A Nanobody Against an Hpt Domain from Chitinibacteraceae

A histidine, the kind of residue through which Hpt domains relay phosphoryl groups, stands at one edge of the site examined here. The target is an Hpt domain-containing protein from Chitinibacteraceae, and the site spans several helices and a connecting loop. The binder is a 114-residue nanobody. All structures and binding outcomes below come from computation, and none has been measured.

Target sequence: MGVEQDALRPALLDAELASVERALTEVRMQIGMDLRAELLGAFLPLLQETMQRLPVALAAGEAEQAVRYAHKLKGAALQLGAGQLADGCRQIEAAARGGLLDTAAAALPRVLQLGHGLLSRLKSQ

Starting nanobody: QVQLVETGGGLVQPGGSLRLSCTASGFTGSYPVGTWYRQAPGKQRELVAVIVVSDGRSNYTDSVRGRFTISRDNTKNMVYLQMNSLKPEDTAVYYCNVFGADSWGQGTQVTVSS

Residues are numbered sequentially along each chain, not by an antibody scheme. At the start, binder F99 in CDR3 lies against target L39, A42, F43, A76, Q79 and L80, while the neighbouring backbone hydrogen-bonds to Q79. In CDR2, binder R57 forms a salt bridge with target E38. Every mutation is made in the binder, and each mutant is compared with its parent, the best design up to that point.

1. If V50F and A101Q were made, binding would probably be severely compromised. In the parent, V50 in CDR2 rests on target I31, and the backbone of A101 in CDR3 hydrogen-bonds to target Q79. The mutant cannot be placed reliably on the target. Crowding by the larger side chains is plausible, but there are no new contacts to confirm it. Neither mutation is kept.

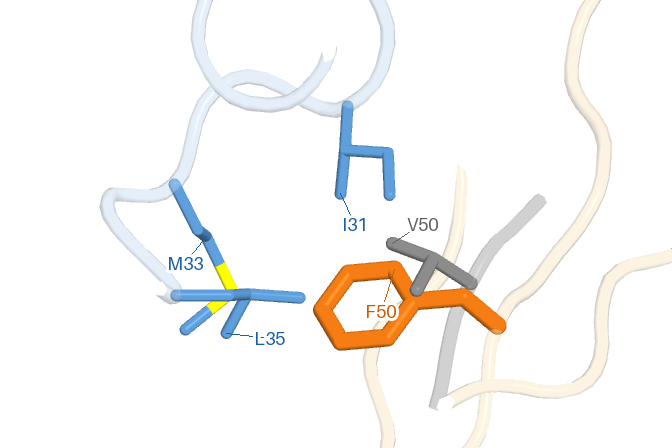
V50F is shown near target I31, M33 and L35, with the old side chain gray, the new one orange and the target's residues blue. The close-ups each come from a single predicted structure, whose polar contacts are dashed; the text follows the consensus of the predictions, so the two can differ.

2. S30L with P32V, both in CDR1, is predicted to be stronger than the parent. S30 has no stable contact, whereas L30 nestles against target A42, F43, A76, Q79 and L80 and bonds to Q79 through its backbone. Binder position 32 trades target A42 for L39 while retaining E38. The pose shifts, and binder F99 gives up target A42 and A76. Leucine plausibly suits this largely nonpolar patch, although its effect cannot be separated from that of P32V. This mutant becomes the parent.

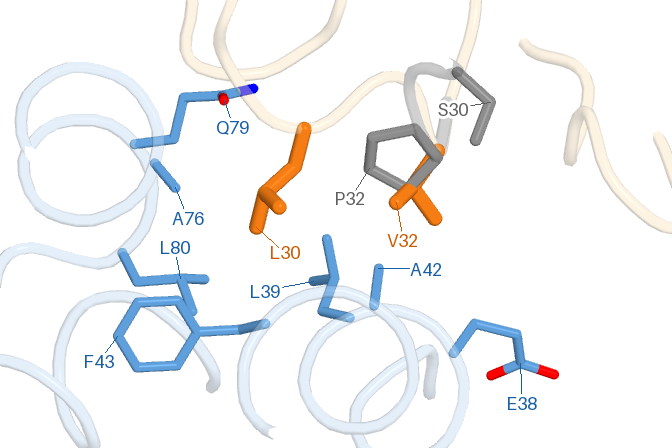
S30L and P32V are shown with target E38, L39, A42, F43, A76, Q79 and L80, the old binder overlaid on the new pose.

3. What is modelled here is G29S, V33F and S58T, and the combination appears to enhance binding. G29 only grazes the target, but S29 sits against target K72, G75 and A76, hydrogen-bonding to the K72 backbone and, through its own backbone, to Q79. F33 extends the valine's contact with target I31 to V27 and L35. Binder position 58 remains peripheral, and binder T28 switches from target H71 to Q79. A small hydroxyl against the helix and a broad ring against aliphatic side chains could both contribute. All three mutations are carried forward.

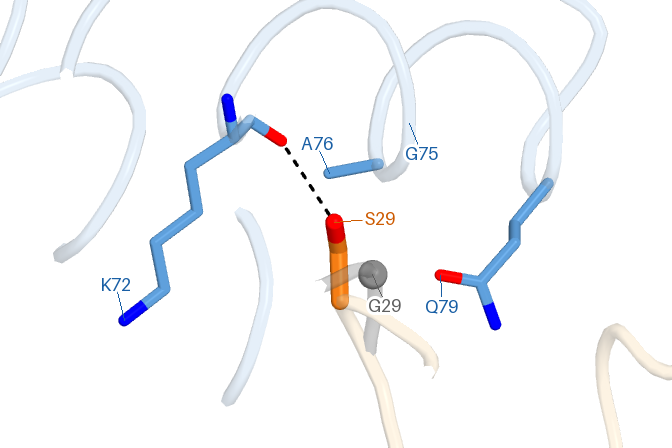
G29S is shown with target K72, G75, A76 and Q79.

4. The S29L/V32L/R57L mutant should bind far less avidly than the parent. L29 loses serine's hold on target K72, G75 and A76, and L57 exchanges the salt bridge to target E38 for contact with M33. The pose moves, bringing L32 from target E38 and L39 onto the patch that binder L30 occupies in the parent. The added leucines seem to rearrange the interface at the expense of polar bonds. The parent stands.

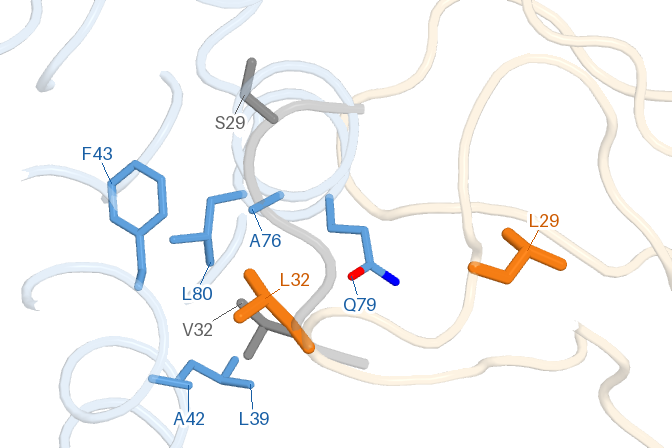
V32L and S29L are shown with target L39, A42, F43, A76, Q79 and L80, the old binder overlaid on the new pose.

5. V53S with R57G in CDR2 can be regarded as a predicted downgrade. Binder position 53 makes no lasting contact in either form. Glycine at 57 removes the salt bridge to target E38, and binder N59 loses its hydrogen bond to the target I31 backbone. Losing the arginine is the likelier cause, although V53S could affect the loop's shape. Both are discarded.

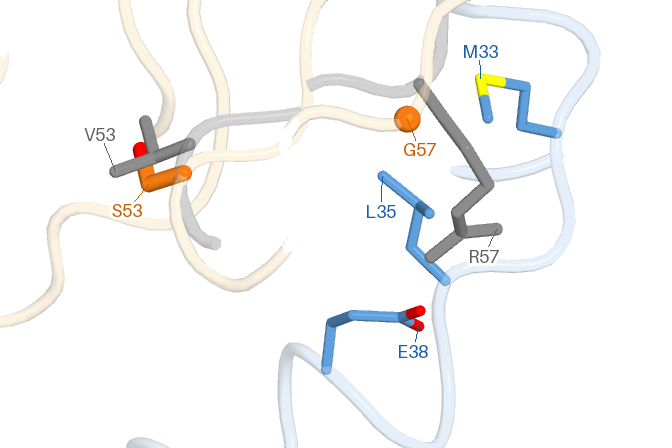
R57G and V53S are shown with target M33, L35 and E38.

6. If G34S, V52T and D55G were made, binding would probably improve. In CDR2, D55 holds a negative charge near target E38, and glycine removes that presumed repulsion. Position 52 moves from target M33 and L35 to E38, a reasonable neighbour for the more polar threonine. Binder R57 now also lies along target M33 and E38 and hydrogen-bonds to the D34 backbone. Binder position 34 in CDR1 stays out of contact. The gain belongs to the set, which defines the new parent.

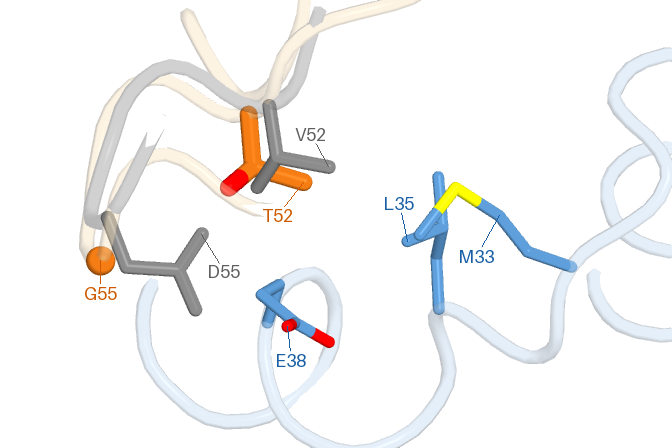
V52T and D55G are shown with target M33, L35 and E38.

7. F33P with G100S is computed to be much weaker than the parent. F33 covers target V27, I31 and L35, whereas G100 in CDR3 only brushes target Q79. No dependable binding mode emerges for the mutant. Proline removes the aromatic ring and constrains the CDR1 backbone, which may be responsible, but serine could also disturb CDR3. Neither is retained.

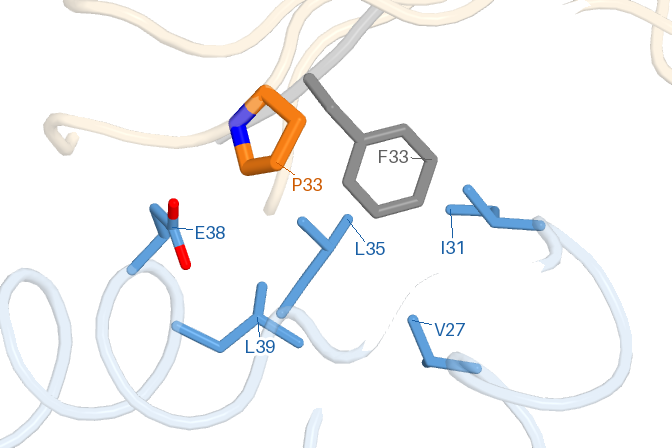
F33P is shown with target V27, I31, L35, E38 and L39.

8. Modelled together, F33I, V50L and G100L appear to impair binding severely. I33 keeps target I31 and L35 but no longer reaches V27. L50 adds target M33 to I31, and L100 leans on target Q79. Meanwhile, binder S29 loses its backbone bond to Q79 and its packing against target K72. The new nonpolar contacts seem a poor exchange for the original fit, and the parent is unchanged.

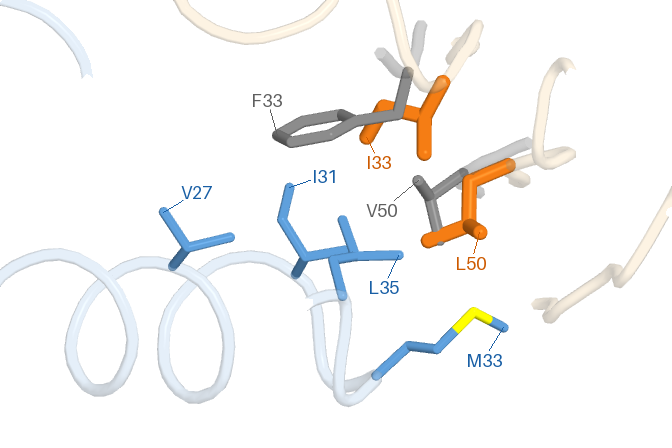
F33I and V50L are shown with target V27, I31, M33 and L35.

9. The S29N/V50W/N59L mutant should bind much less avidly than the parent. Its position on the target is uncertain, so any explanation rests on the parent's contacts. Leucine cannot reproduce the side-chain hydrogen bonds from binder N59 to the backbones of target I31 and G32. Asparagine and tryptophan may also be too large where serine meets target G75 and valine meets target I31. The set is dropped.

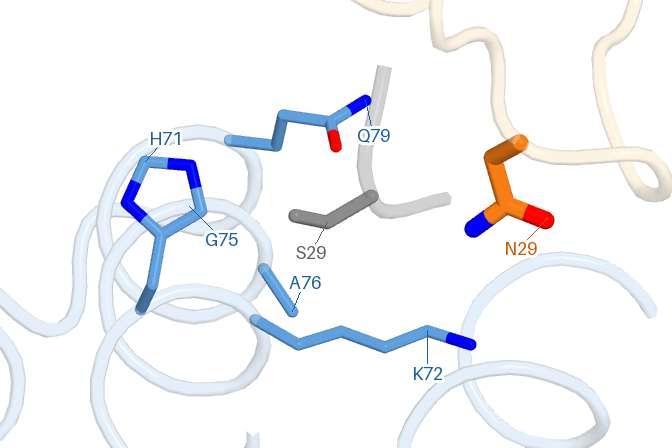
S29N is shown with target H71, K72, G75, A76 and Q79, the mutant overlaid on the parent's pose.

10. S29G, L30N and F33V amount to a large predicted downgrade. G29 has none of serine's stable contacts, N30 retains only target A42 from leucine's patch, and V33 touches only target L35. Binder T28 also loses its hydrogen bond to target Q79. CDR1 thus releases much of its hold, and a polar amide is probably ill suited to the surface around target F43 and L80. None is kept.

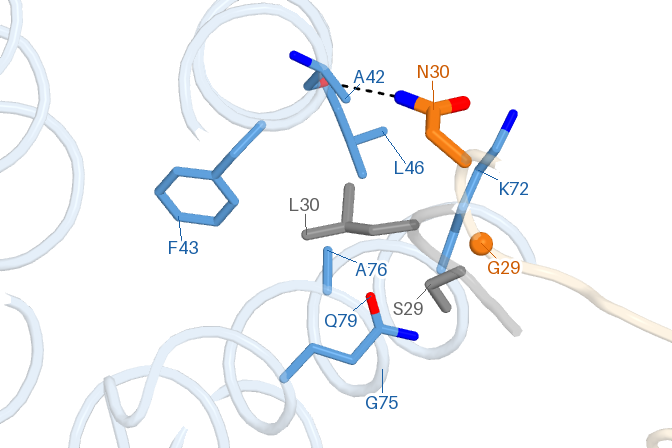
L30N and S29G are shown with target A42, F43, L46, K72, G75, A76 and Q79.

11. If R57Y and T58L were made, binding would probably be badly compromised. Y57 lies on target M33 and L35 but lacks arginine's salt bridge to E38 and its bond to the D34 backbone. L58 loses threonine's marginal contact with target M33, and binder N59 no longer bonds to the target I31 and G32 backbones. Aromatic packing seems unable to replace this polar network. The parent remains.

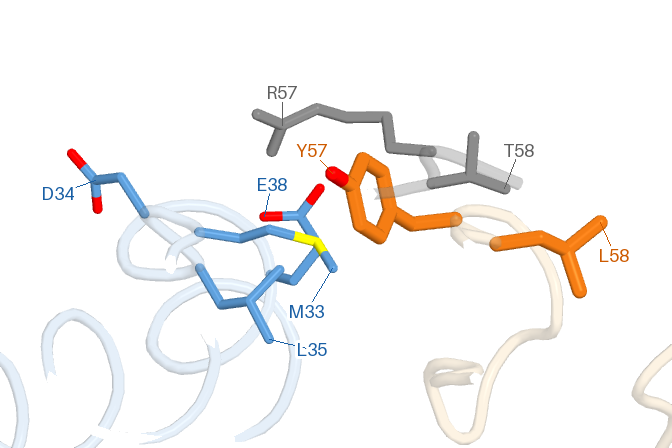
R57Y and T58L are shown with target M33, D34, L35 and E38.

12. S54D, R57L and G100A together are predicted to be far weaker than the parent. S54 skirts target E38, so aspartate could introduce repulsion just as leucine removes the arginine that pairs with E38. Alanine adds a methyl group where glycine grazes target Q79. The mutant has no well-defined placement, leaving the charge argument tentative. It is not carried forward.

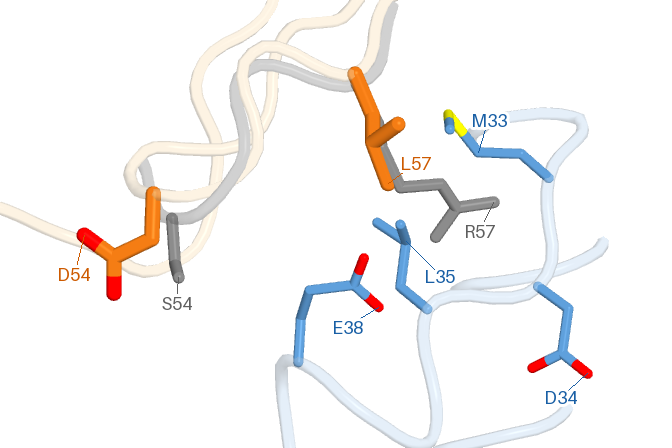
R57L and S54D are shown with target M33, D34, L35 and E38, the mutant overlaid on the parent's pose.

13. The case modelled next is S29R, V50E and T58I, which appears to impair binding greatly. Again, no convincing complex results. Arginine would put a long, positive side chain near target K72, and glutamate a charge against nonpolar target I31. Either could be costly, while position 58 has only a faint contact with target M33 to lose. All three are set aside.

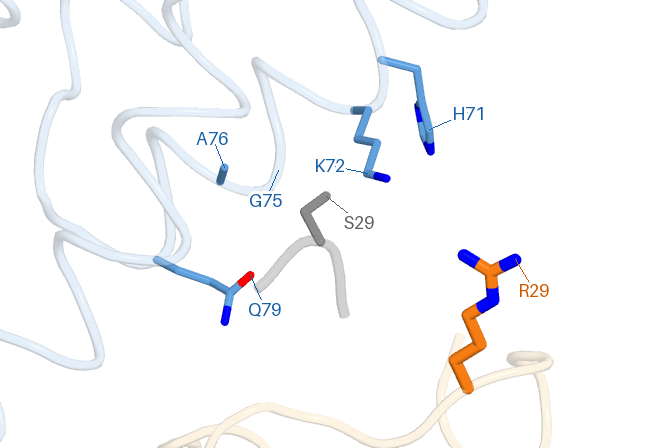
S29R is shown with target H71, K72, G75, A76 and Q79, the mutant overlaid on the parent's pose.

14. The S29G/F33V/T58S mutant should bind less avidly than the parent. It reverses the mutations of mutant 3: G29 merely skims target G75, A76 and Q79, V33 keeps only target L35, and S58 stays marginal. The predicted loss is milder than in mutant 10, which shares S29G and F33V. That points to the value of binder L30, although the two also differ at position 58. The parent is retained.

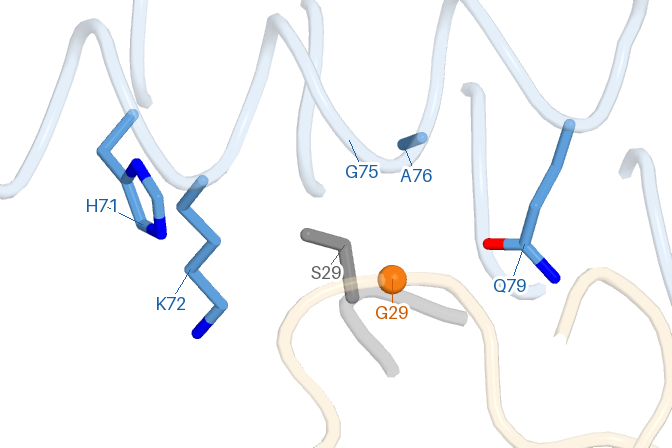
S29G is shown with target H71, K72, G75, A76 and Q79.

15. Think of T28I, L30P and F33H as a major downgrade in predicted binding. I28 loses threonine's hydrogen bond to target Q79, P30 scarcely reaches target A42, and H33 keeps target I31 and L35 but not V27. The unmutated binder S29 also loses its hold on target K72 and G75. Proline may distort CDR1 as well as vacating leucine's patch. None of these is adopted.

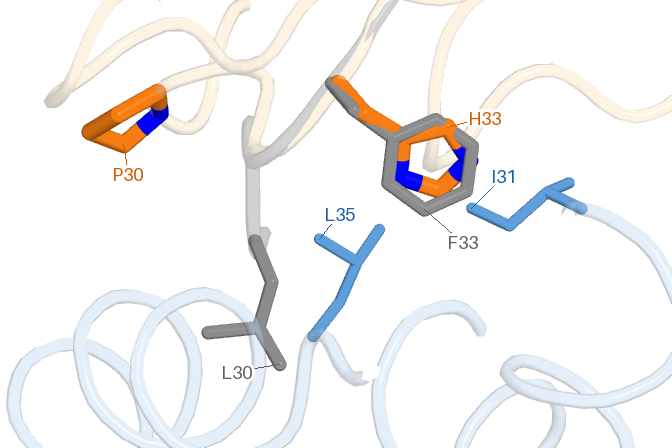
L30P and F33H are shown with target I31 and L35, the old binder overlaid on the new pose.

16. If V32I, N59S and F99N were made, binding would probably suffer greatly. I32 preserves valine's contacts with target E38 and L39. S59 still touches target M33 but loses the bonds to the I31 and G32 backbones. F99 lies against target V27, L39, Q79 and L80, whereas N99 only grazes Q79. The shortened side chains at 59 and 99 are the likelier causes, and the parent stands.

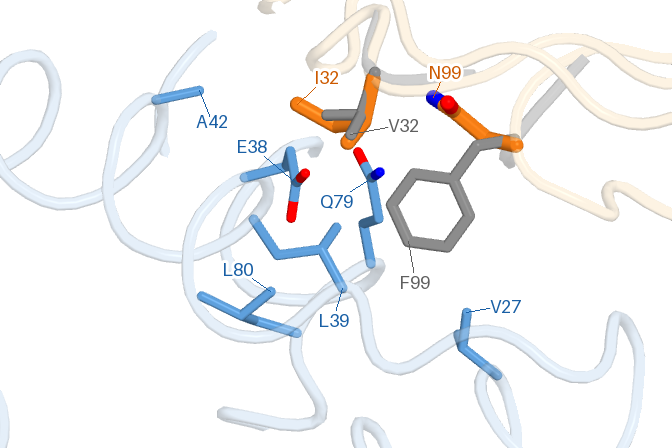
V32I and F99N are shown with target V27, E38, L39, A42, Q79 and L80.

17. S29D with V50I is computed to be weaker than the parent. D29 keeps target G75, A76 and the backbone bond to Q79, but loses K72. Unlike serine's hydroxyl, a carboxylate cannot donate a hydrogen bond to a backbone carbonyl, and no salt bridge with the lysine appears. I50 adds target M33 to I31, while binder T28 and N59 lose bonds to target Q79 and I31, respectively. Both mutations are dropped.

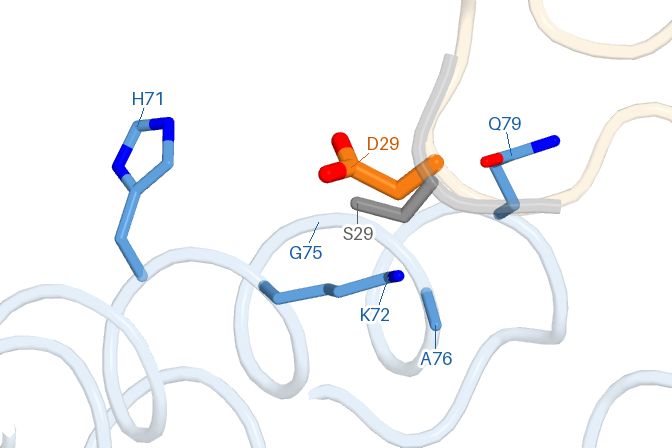
S29D is shown with target H71, K72, G75, A76 and Q79.

18. What is modelled in this case is F33R, T52S and R57F, and it appears to impair binding sharply. The mutant settles into no reliable orientation. Judging from the parent, it would place a charge against target V27, I31 and L35 and an uncharged ring beside target E38, mismatching both surfaces. T52S also trims a side chain that touches E38. The set is not kept.

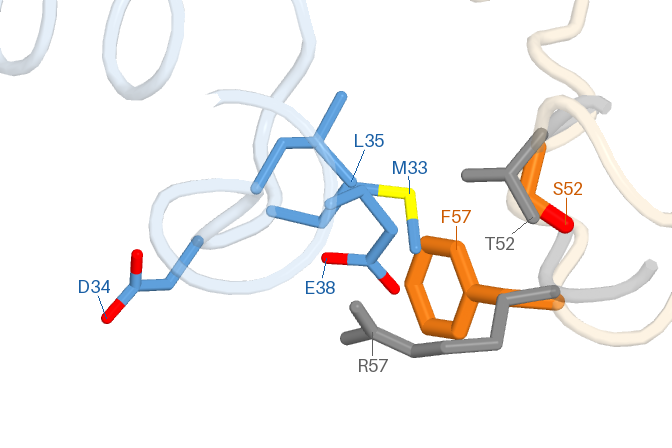
R57F and T52S are shown with target M33, D34, L35 and E38, the mutant overlaid on the parent's pose.

19. The S29F/T52L/G100T mutant should bind far less avidly than the parent. F29 spreads over target H71, K72, G75, A76 and Q79 but makes none of serine's hydrogen bonds. L52 turns from target E38 to M33 and L35, and T100, like glycine, hardly meets target Q79. Binder R57 loses its bond to the target D34 backbone, and binder T28 its bond to Q79. Broader packing seems not to repay these losses, and the parent stays.

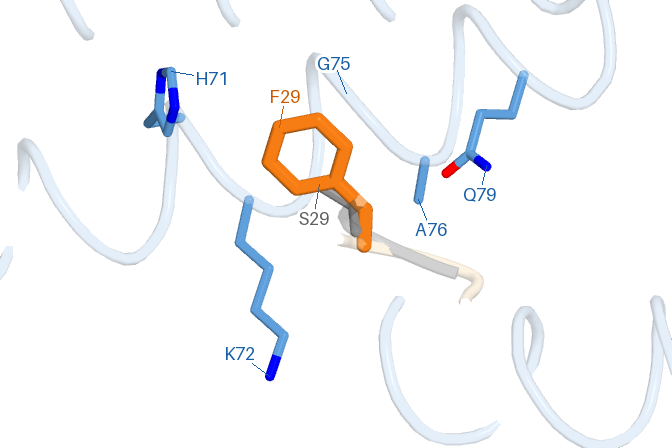
S29F is shown with target H71, K72, G75, A76 and Q79.

The best design overall is mutant 6, which carries G29S, S30L, P32V, V33F, G34S, V52T, D55G and S58T. It is predicted to bind far better than the starting nanobody, and its interface is modelled with confidence.

Final nanobody: QVQLVETGGGLVQPGGSLRLSCTASGFTSLYVFSTWYRQAPGKQRELVAVITVSGGRTNYTDSVRGRFTISRDNTKNMVYLQMNSLKPEDTAVYYCNVFGADSWGQGTQVTVSS

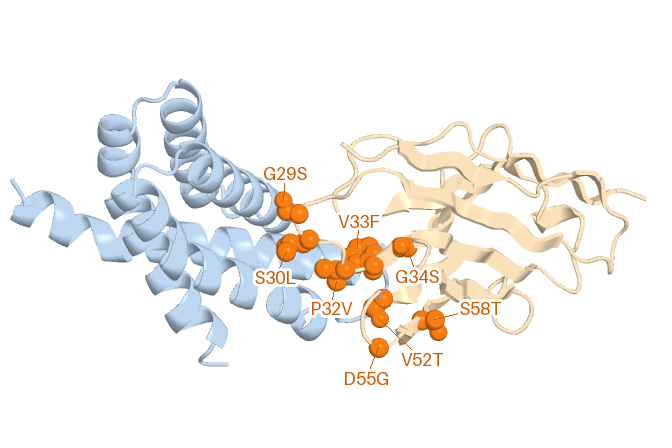
The final complex is shown with the target pale blue, the binder pale orange and the side chains that differ from the start as orange spheres.

Because the mutations come in groups, the preferences at individual positions are inferences. The predictions favor a nonpolar core of three binder residues: leucine at 30 against target A42, F43, A76 and L80; phenylalanine at 33 against target V27, I31 and L35; and phenylalanine at 99 against target V27, L39 and L80. Compact valines at binder positions 32 and 50 flank this core, touching target L39 and I31, respectively.

Around the core, the predictions favor well-placed polar groups. Target Q79 takes hydrogen bonds from binder T28 and from the backbone at 29, 30 and 99. Binder position 29 is best served by a small hydroxyl that reaches the target K72 backbone. The target's loop and the adjoining E38 suit arginine at binder 57, asparagine at 59 and threonine at 52.

The models disfavor acidic side chains near target E38, loss of binder R57, and proline or polar replacements in the core. They also disfavor mutants that enlarge binder positions 29, 50 or 100, even where the added bulk touches more of the target.